# Reading a minibinder interface on an Amycolatopsis ATPase

The target is an ATPase from Amycolatopsis: MFERFTGDARAAVVEAQRDALAHNSPEIAPLQVLTALLRVPDSGARRVLHRLGVPAEEIVAEAERVRRRGGISLAEAEALGEFGIDVDEIVDRIERAHGPNALDAARARPGRRGRVPLTGDAKKTLELSLKELVRAGGKRLGSEHILLALAVLRGPASDVLARFGLDAPRLRQAVS

The starting design is a 75-residue minibinder: MSSDSFLKYDDEQIEELAKQIAKFAQKRKKTKTKSSQANFISSTAIILEFLGIDAEKFLKKFSKSKKKLEEEEEE

The predicted pose of the binder on its target:
């Protein structure tokens, strides 16, 4: 199955599993795929971002902040602040009481062991990346195709990418 | 000055909060996937429960507000 993946695309999948276990994540969603993808050094995805002048490290930092907030966006956190709810402070308090990443982990189903599952949306991301590979006329699925697919599938990952000016049309041009 | 005093909410305040969060959930539905919406609702409920807000009461009012917003949008 993974014979058609480049080394960096395979490394991204492996890193997503490692990261999910390290953070007690209930699942591997597109947001975790994004973070893992950009942590693979010298990858096609990182080269695309470098060409576009967008710092991969800042994207990872923003994605990690969104994960800690359980997927609550900065704008949503600010709006909750108008009700006297300081989301970042509450997340810090939850983590002090229950350990790192506790808000995101609290959404986990009891009884999971060993391997962290991909969400339906993360599986759709991989399917979309194959479509983008075929559209570009390539033979091997690279991390750059996964990056593009993350911008195509609407959700927290595409929202993070959009904050850095990375929408599907712009990324599609850069990958082609 | 006490963080406890501004973290306590009566039923009317919970309803206003639920209305605002329903607006965010509706916005996510238009521009984002269903799982993104569900994750947002889930995480918000956990935060409110940690603050001592009755999550079941909040979610009930939220569901009413979300349904009303969906009906208004179709008109």
């Amino acid at each position: 199955m993974f014979e058609r993946f480049t080394g960096d695309a395979r490394a991204a999948v492996v890193e997503a599993q490692r990261d999910a276990l390290a953070h007690n994540s209930p699942e591997i969603a597109p947001l975790q795929v994004l973070t893992a993808l950009l942590r693979v050094p010298d990858s096609g995805a990182r080269r695309v971002l470098h060409r576009l002048g967008v710092p991969a490290e800042e994207i990872v930092a923003e994605a990690e902040r969104v994960r800690r907030r359980g997927g609550i966006s900065l704008a949503e956190a600010e709006a909750l602040g108008e009700f006297g709810i300081d989301v970042d402070e509450i997340v810090d308090r939850i983590e002090r009481a229950h350990g790192p990443n506790a808000l995101d982990a609290a959404r986990a189903r009891p009884g999971r062991r060993g391997r962290v599952p991909l969400t339906g949306d993360a599986k759709k991301t991989l399917e979309l990346s194959l479509k983008e590979l075929v559209r570009a006329g390539g033979k091997r699925l690279g991390s750059e195709h996964i990056l593009l697919a993350l911008a195509v599938l609407r959700g927290p990952a595409s929202d993070v990418l959009a904050r850095f000016g990375l929408d599907a049309p712009r990324l599609r041009q850069a990958v082609s | 000055m006490s963080s406890d005093s501004f973290l306590k909410y009566d039923d009317e305040q919970i309803e206003e909060l639920a209305k605002q969060i329903a607006k965010f959930a509706q916005k996510r539905k238009k521009t984002k996937t269903k799982s993104s919406q569900a994750n947002f609702i889930s995480s918000t409920a956990i935060i409110l429960e940690f603050l001592g807000i009755d999550a079941e009461k909040f979610l009930k009012k939220f569901s009413k507000s979300k349904k009303k917003l969906e009906e208004e949008e179709e008109e």

The site spans helices and loops of the target. The helices present nonpolar side chains, including L80, F83, V87, I90, I94 and L103, among the charged E76, R93 and R107. The site also includes the target's loop at G70 and I72 and its stretch from T119 to D121.

All structures and binding effects here are computed rather than measured. Each variant is made from, and compared with, the best design so far, called the reference. Substitutions are always in the binder, and target residues are identified as such.

## R28S/T33V/F40L/I47T

These substitutions alter helix 1 (R28), the following loop (T33) and helix 2 (F40 and I47). The starting design cannot be placed reliably on the target, so their original contacts are unknown.

Against the target, the variant is predicted to perform worse than the start, which remains the reference. It has no reliable placement either, so contacts cannot explain the decline.

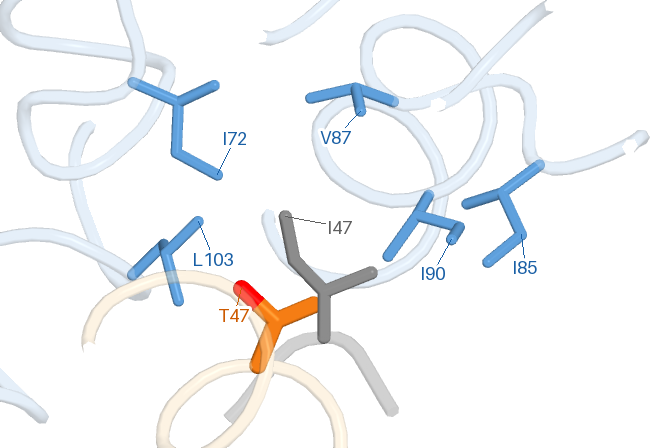
I47T near target I72, I85, V87, I90 and L103, with the old side chain gray, the new one orange and target residues blue. These views use one predicted model apiece and draw its polar contacts as dashes; the discussion ignores those that don't recur across predictions.

## K57L

K57, in helix 3, trades its positive charge for a nonpolar side chain. Its original contacts are likewise unknown.

Set against the reference, the variant has superior predicted binding, and K57L is carried forward. L57 makes no consistent contact with the target, so the benefit may be indirect, perhaps through stabilizing the binder's own helices.

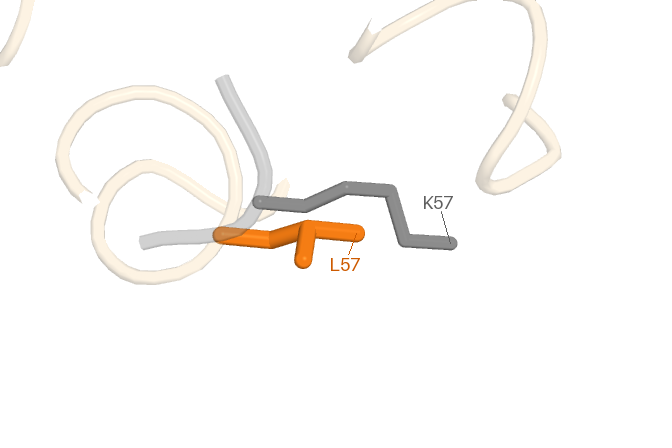
K57L, with no target residue near enough to be shown.

## S43F

S43, in helix 2, hydrogen-bonds to the backbone of target G70 and lies against target G70 and I72.

With S43F present, the binder's hold is expected to loosen greatly, and the substitution is dropped. The binder no longer has a well-defined position. A rigid ring is probably too bulky beside this target loop, and it cannot replace the hydrogen bond.

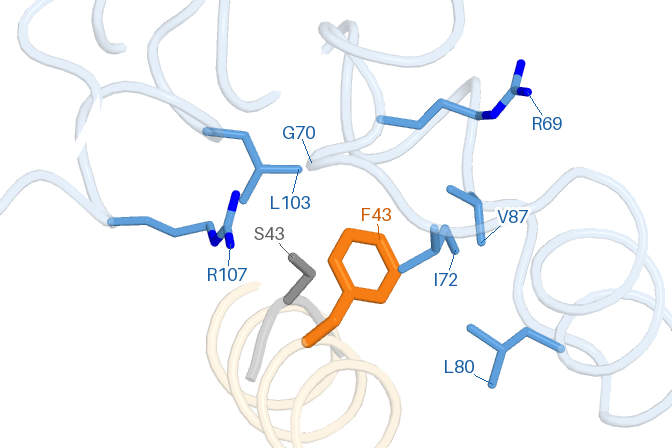
S43F among target R69, G70, I72, L80, V87, L103 and R107.

## K32T/S35E/S43M/I46E

Loop residue K32 forms a salt bridge with target D159. In helix 2, S35 hydrogen-bonds to target D121, S43 bonds to the backbone of target G70, and I46 rests against target L103, A106 and R107.

Together, these substitutions are predicted to make the design bind better, and all four enter the reference.

M43 keeps contact with target G70 and I72 and reaches target L103 and R107, suggesting that a flexible chain fits where phenylalanine does not. E35 hydrogen-bonds to target T119 and the backbone of target G120 and D121, which may offset the like charge of that aspartate. T32 only grazes target R154 and G155, and E46 only grazes target L103 and A106. Elsewhere, L17 loses contact with target I85, and N39 loses a hydrogen bond to target R107. The gains apparently outweigh the losses, but no single substitution can be credited.

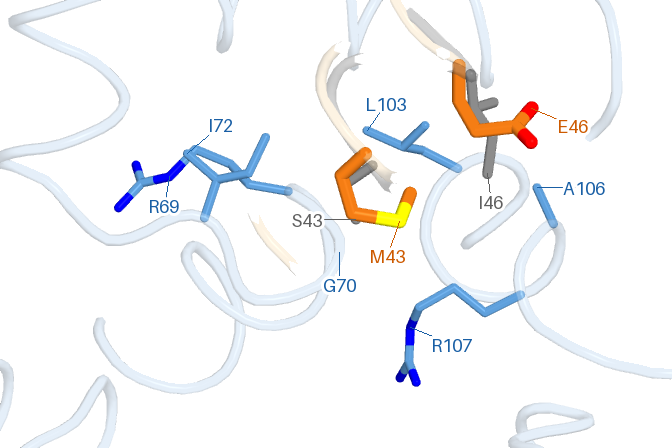
S43M and I46E with target R69, G70, I72, L103, A106 and R107.

## E16M/I21E/L51E

In helix 1, E16 brushes target F83 and I21 sits against target L80. L51, in helix 2, contacts target I90.

The predicted effect on binding is strongly unfavorable, and the reference stands. The variant cannot be placed with confidence. I21E is a plausible cause, since putting a carboxylate against leucine strips away water without supplying a polar partner.

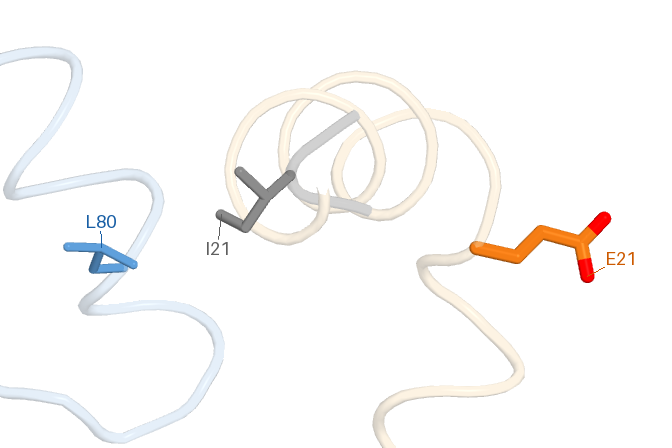
I21E beside target L80, with the variant overlaid on the reference pose.

## L17N/K19R/L51E

In helix 1, L17 lies against target F83, while K19 has no consistent target partner. L51 contacts target I90 from helix 2.

This variant is predicted to perform far better against the target and becomes the reference.

N17 hydrogen-bonds to the backbone of target F83, and R19 remains unengaged. E51 keeps the contact with target I90 and adds a salt bridge to target R93. Elsewhere, F24 gains target F83, while F40 loses target I72 and F50 loses target I90. The new polar interactions may explain the gain, although neither is isolated. Because L51E also occurs in the preceding variant, that decline more likely stems from I21E or E16M.

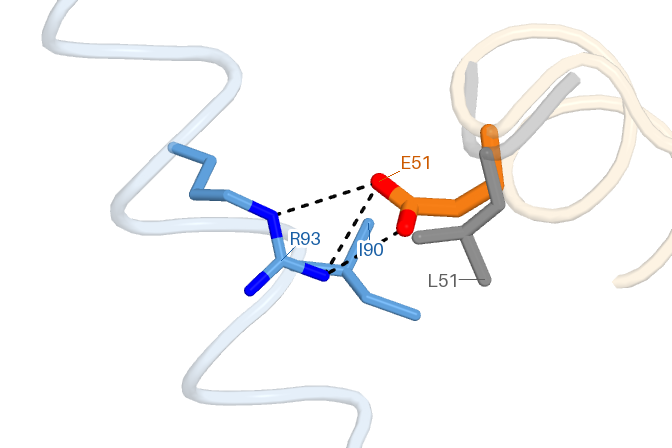
L51E beside target I90 and R93.

## F24Y

F24, in helix 1, lies across target E76, A79 and F83. Tyrosine adds a hydroxyl to its ring.

Compared with the reference, predicted binding is about the same, so F24 stays. Y24 keeps the same partners, and R28 gains a contact with target E76. The shared ring appears to do the work, with little help from the hydroxyl.

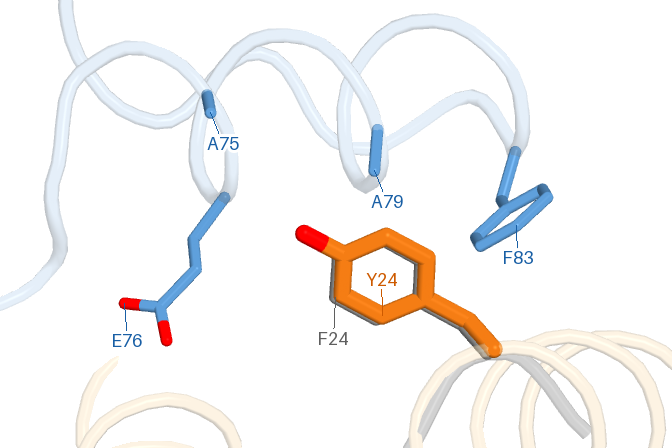
F24Y with target A75, E76, A79 and F83.

## F24N/F40H/F50K

F24 contacts target E76, A79 and F83. In helix 2, F40 rests on target E76 and L80, and F50 on target R93 and I94.

With these substitutions, the modelled hold loosens sharply, and none is kept. No dependable pose emerges. Replacing three phenylalanines with more polar residues probably removes too much hydrophobic surface, though their individual costs are unknown.

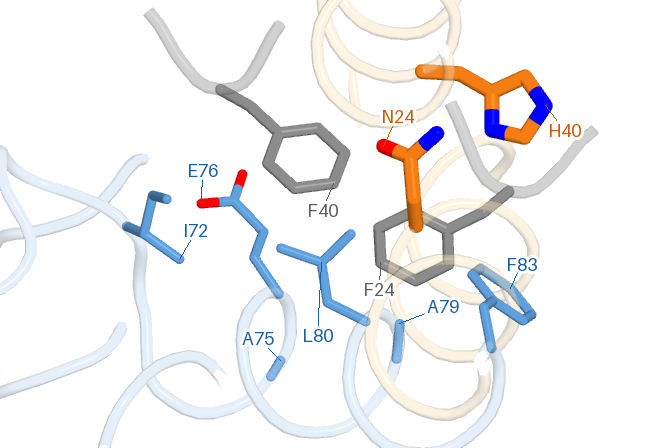
F40H and F24N overlaid on the reference pose, with target I72, A75, E76, A79, L80 and F83.

## N17F/Q20K/F24N/T32I

Three of these residues meet target F83 from helix 1: N17 bonds to its backbone, while Q20 and F24 lie against it. F24 also contacts target E76 and A79, and loop residue T32 skims target R154.

The combination is predicted to make the design bind far worse and is discarded.

F17 contacts target L80, F83 and I85 but lacks the hydrogen bond. K20 stays against target F83, and I32 skims target E76 and R154. N24 has no lasting contact, and I21 loses target L80. These losses along helix 1 seem to outweigh the gains, which also include R28 against target E76 and F50 against target I90.

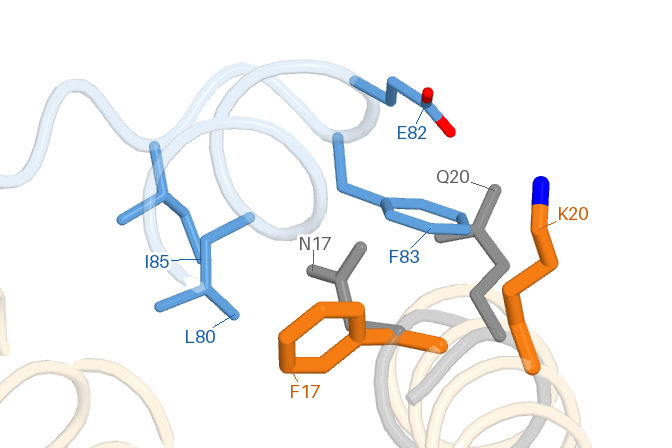
N17F and Q20K with target L80, E82, F83 and I85.

## F24H/T31S/F40A

F24 and F40 both contact target E76, with F24 extending to target A79 and F83, and F40 to target L80. Loop residue T31 lightly touches target R154.

The computed effect on binding is strongly unfavorable, leaving the reference unchanged. The variant's placement is uncertain. Histidine is smaller and more polar than phenylalanine, and alanine has no ring, so poorer coverage of this target helix is a likely cause.

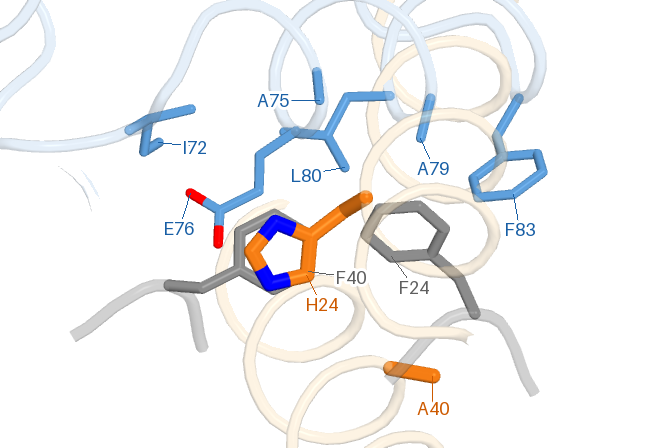
F24H and F40A overlaid on the reference pose, with target I72, A75, E76, A79, L80 and F83.

## T44D/F50L/E51D

Along helix 2, T44 contacts target L80, and F50 contacts target R93 and I94. E51 lies against target I90 and pairs with target R93.

Against the target, the variant is predicted to perform far worse and is set aside. Without a reliable pose, explanations are tentative: D44 would put charge beside a leucine, L50 offers less surface, and D51 may be too short for the salt bridge.

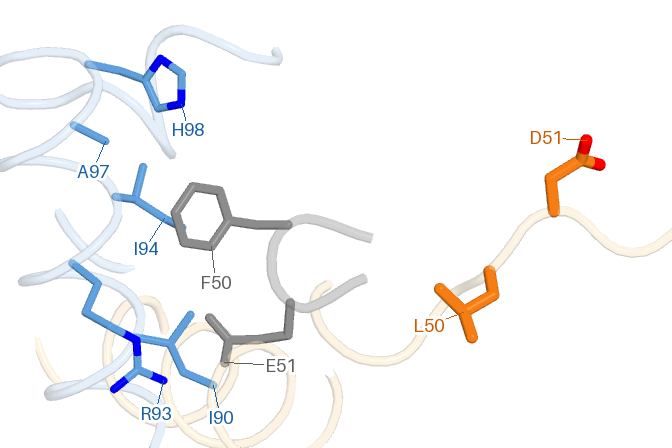
F50L and E51D overlaid on the reference pose, with target I90, R93, I94, A97 and H98.

## F50Y

F50 rests against target R93 and I94 from helix 2.

Set against the reference, the variant shows essentially unchanged predicted binding, and F50 stays. Y50 retains target I94 but loses target R93, suggesting that an aromatic ring against the isoleucine is sufficient here.

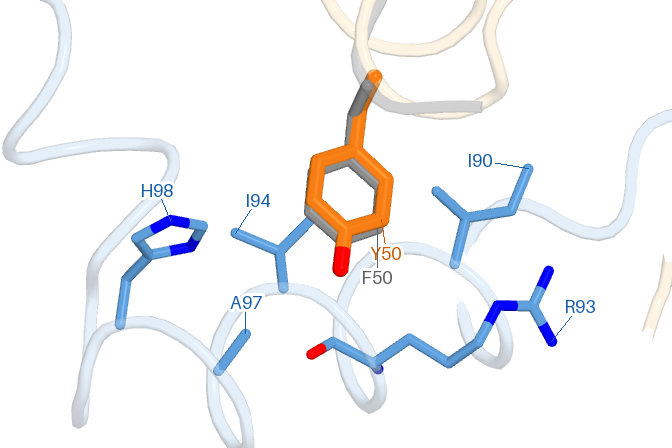
F50Y with target I90, R93, I94, A97 and H98.

## E35K/F40Y/E46K/E51D

All four positions lie in helix 2. E35 hydrogen-bonds to the target's T119–D121 stretch, F40 contacts target E76 and L80, and E46 grazes target L103 and A106. E51 engages target I90 and R93.

With this combination, the binder's hold is expected to weaken greatly, so the reference is retained. No clear binding position is found. Lysine at 35 might seem a good match for target D121, but it cannot accept hydrogen bonds as glutamate does. That loss could contribute, as could any of the other substitutions.

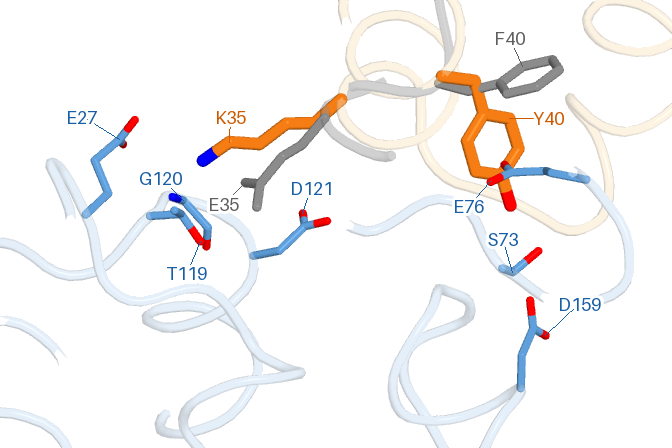
E35K and F40Y overlaid on the reference pose, with target residues including E76, T119, G120 and D121.

## T31V/E35M/F40Y

Loop residue T31 brushes target R154. In helix 2, E35 bonds to the target's T119–D121 stretch, and F40 sits against target E76 and L80.

These substitutions make the design bind far worse in the prediction, and none is carried forward. The pose is again unresolved. Methionine removes the like charge near target D121 but probably forfeits the hydrogen bonds. Both variants that replace E35 also carry F40Y, so the two positions cannot be separated.

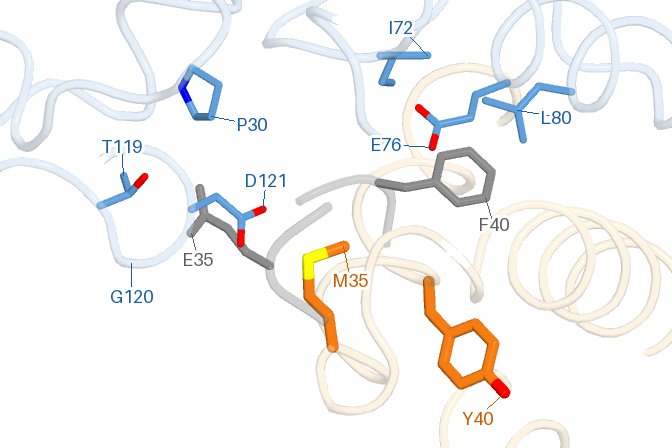
E35M and F40Y overlaid on the reference pose, with target P30, I72, E76, L80, T119, G120 and D121.

## Q20T/I21M/I47M

In helix 1, Q20 contacts target F83, and I21 contacts target L80 and F83. I47, in helix 2, nestles against target V87, I90 and L103.

The predicted effect is strongly unfavorable, and the reference stands. The variant has no trustworthy placement. Methionine preserves isoleucine's nonpolar character but not its branching, so shape may matter at these positions. Threonine at 20 could also weaken the helix.

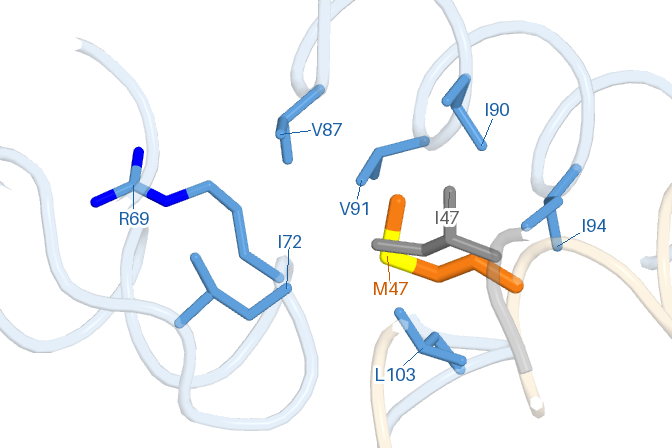
I47M among target R69, I72, V87, I90, V91, I94 and L103.

## The resulting design

The best design is K57L plus K32T/S35E/S43M/I46E plus L17N/K19R/L51E. It is predicted to bind far better than the start, with a confidently modelled interface.

Its sequence is: MSSDSFLKYDDEQIEENARQIAKFAQKRKKTTTKESQANFISMTAEILEFEGIDAELFLKKFSKSKKKLEEEEEE

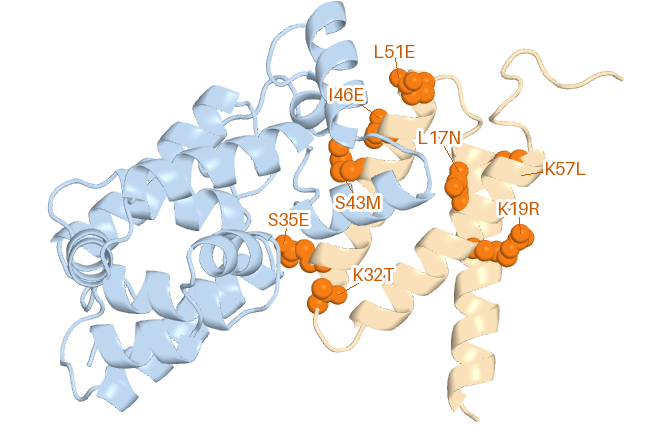
The whole final complex, with the target pale blue, the binder pale orange and side chains that differ from the start shown as orange spheres.

## What this target wants from a binder

The predictions favor a closely fitted, largely nonpolar core. I21, F24, F40 and T44 cover the target helix bearing L80 and F83. I47 meets target V87, I90 and L103, L48 meets target I85, and F50 meets target I94. Either phenylalanine or tyrosine serves at 24 or 50, while flexible methionine is accommodated at 43.

Around that core, the favored design has polar residues with specific partners. N17 and N39 bond to the target backbone at F83 and G70, respectively, and T33 and E35 bond to the target's T119–D121 stretch. R28 forms a salt bridge with target E76, as does E51 with target R93.

The clearest substitution to avoid is phenylalanine at 43. With less certainty, because these changes come in combinations, the predictions also disfavor negative charge at 21 or 44, smaller polar residues at 24, replacing F40 or E35, shortening E51, and reshaping the isoleucines at 21 and 47.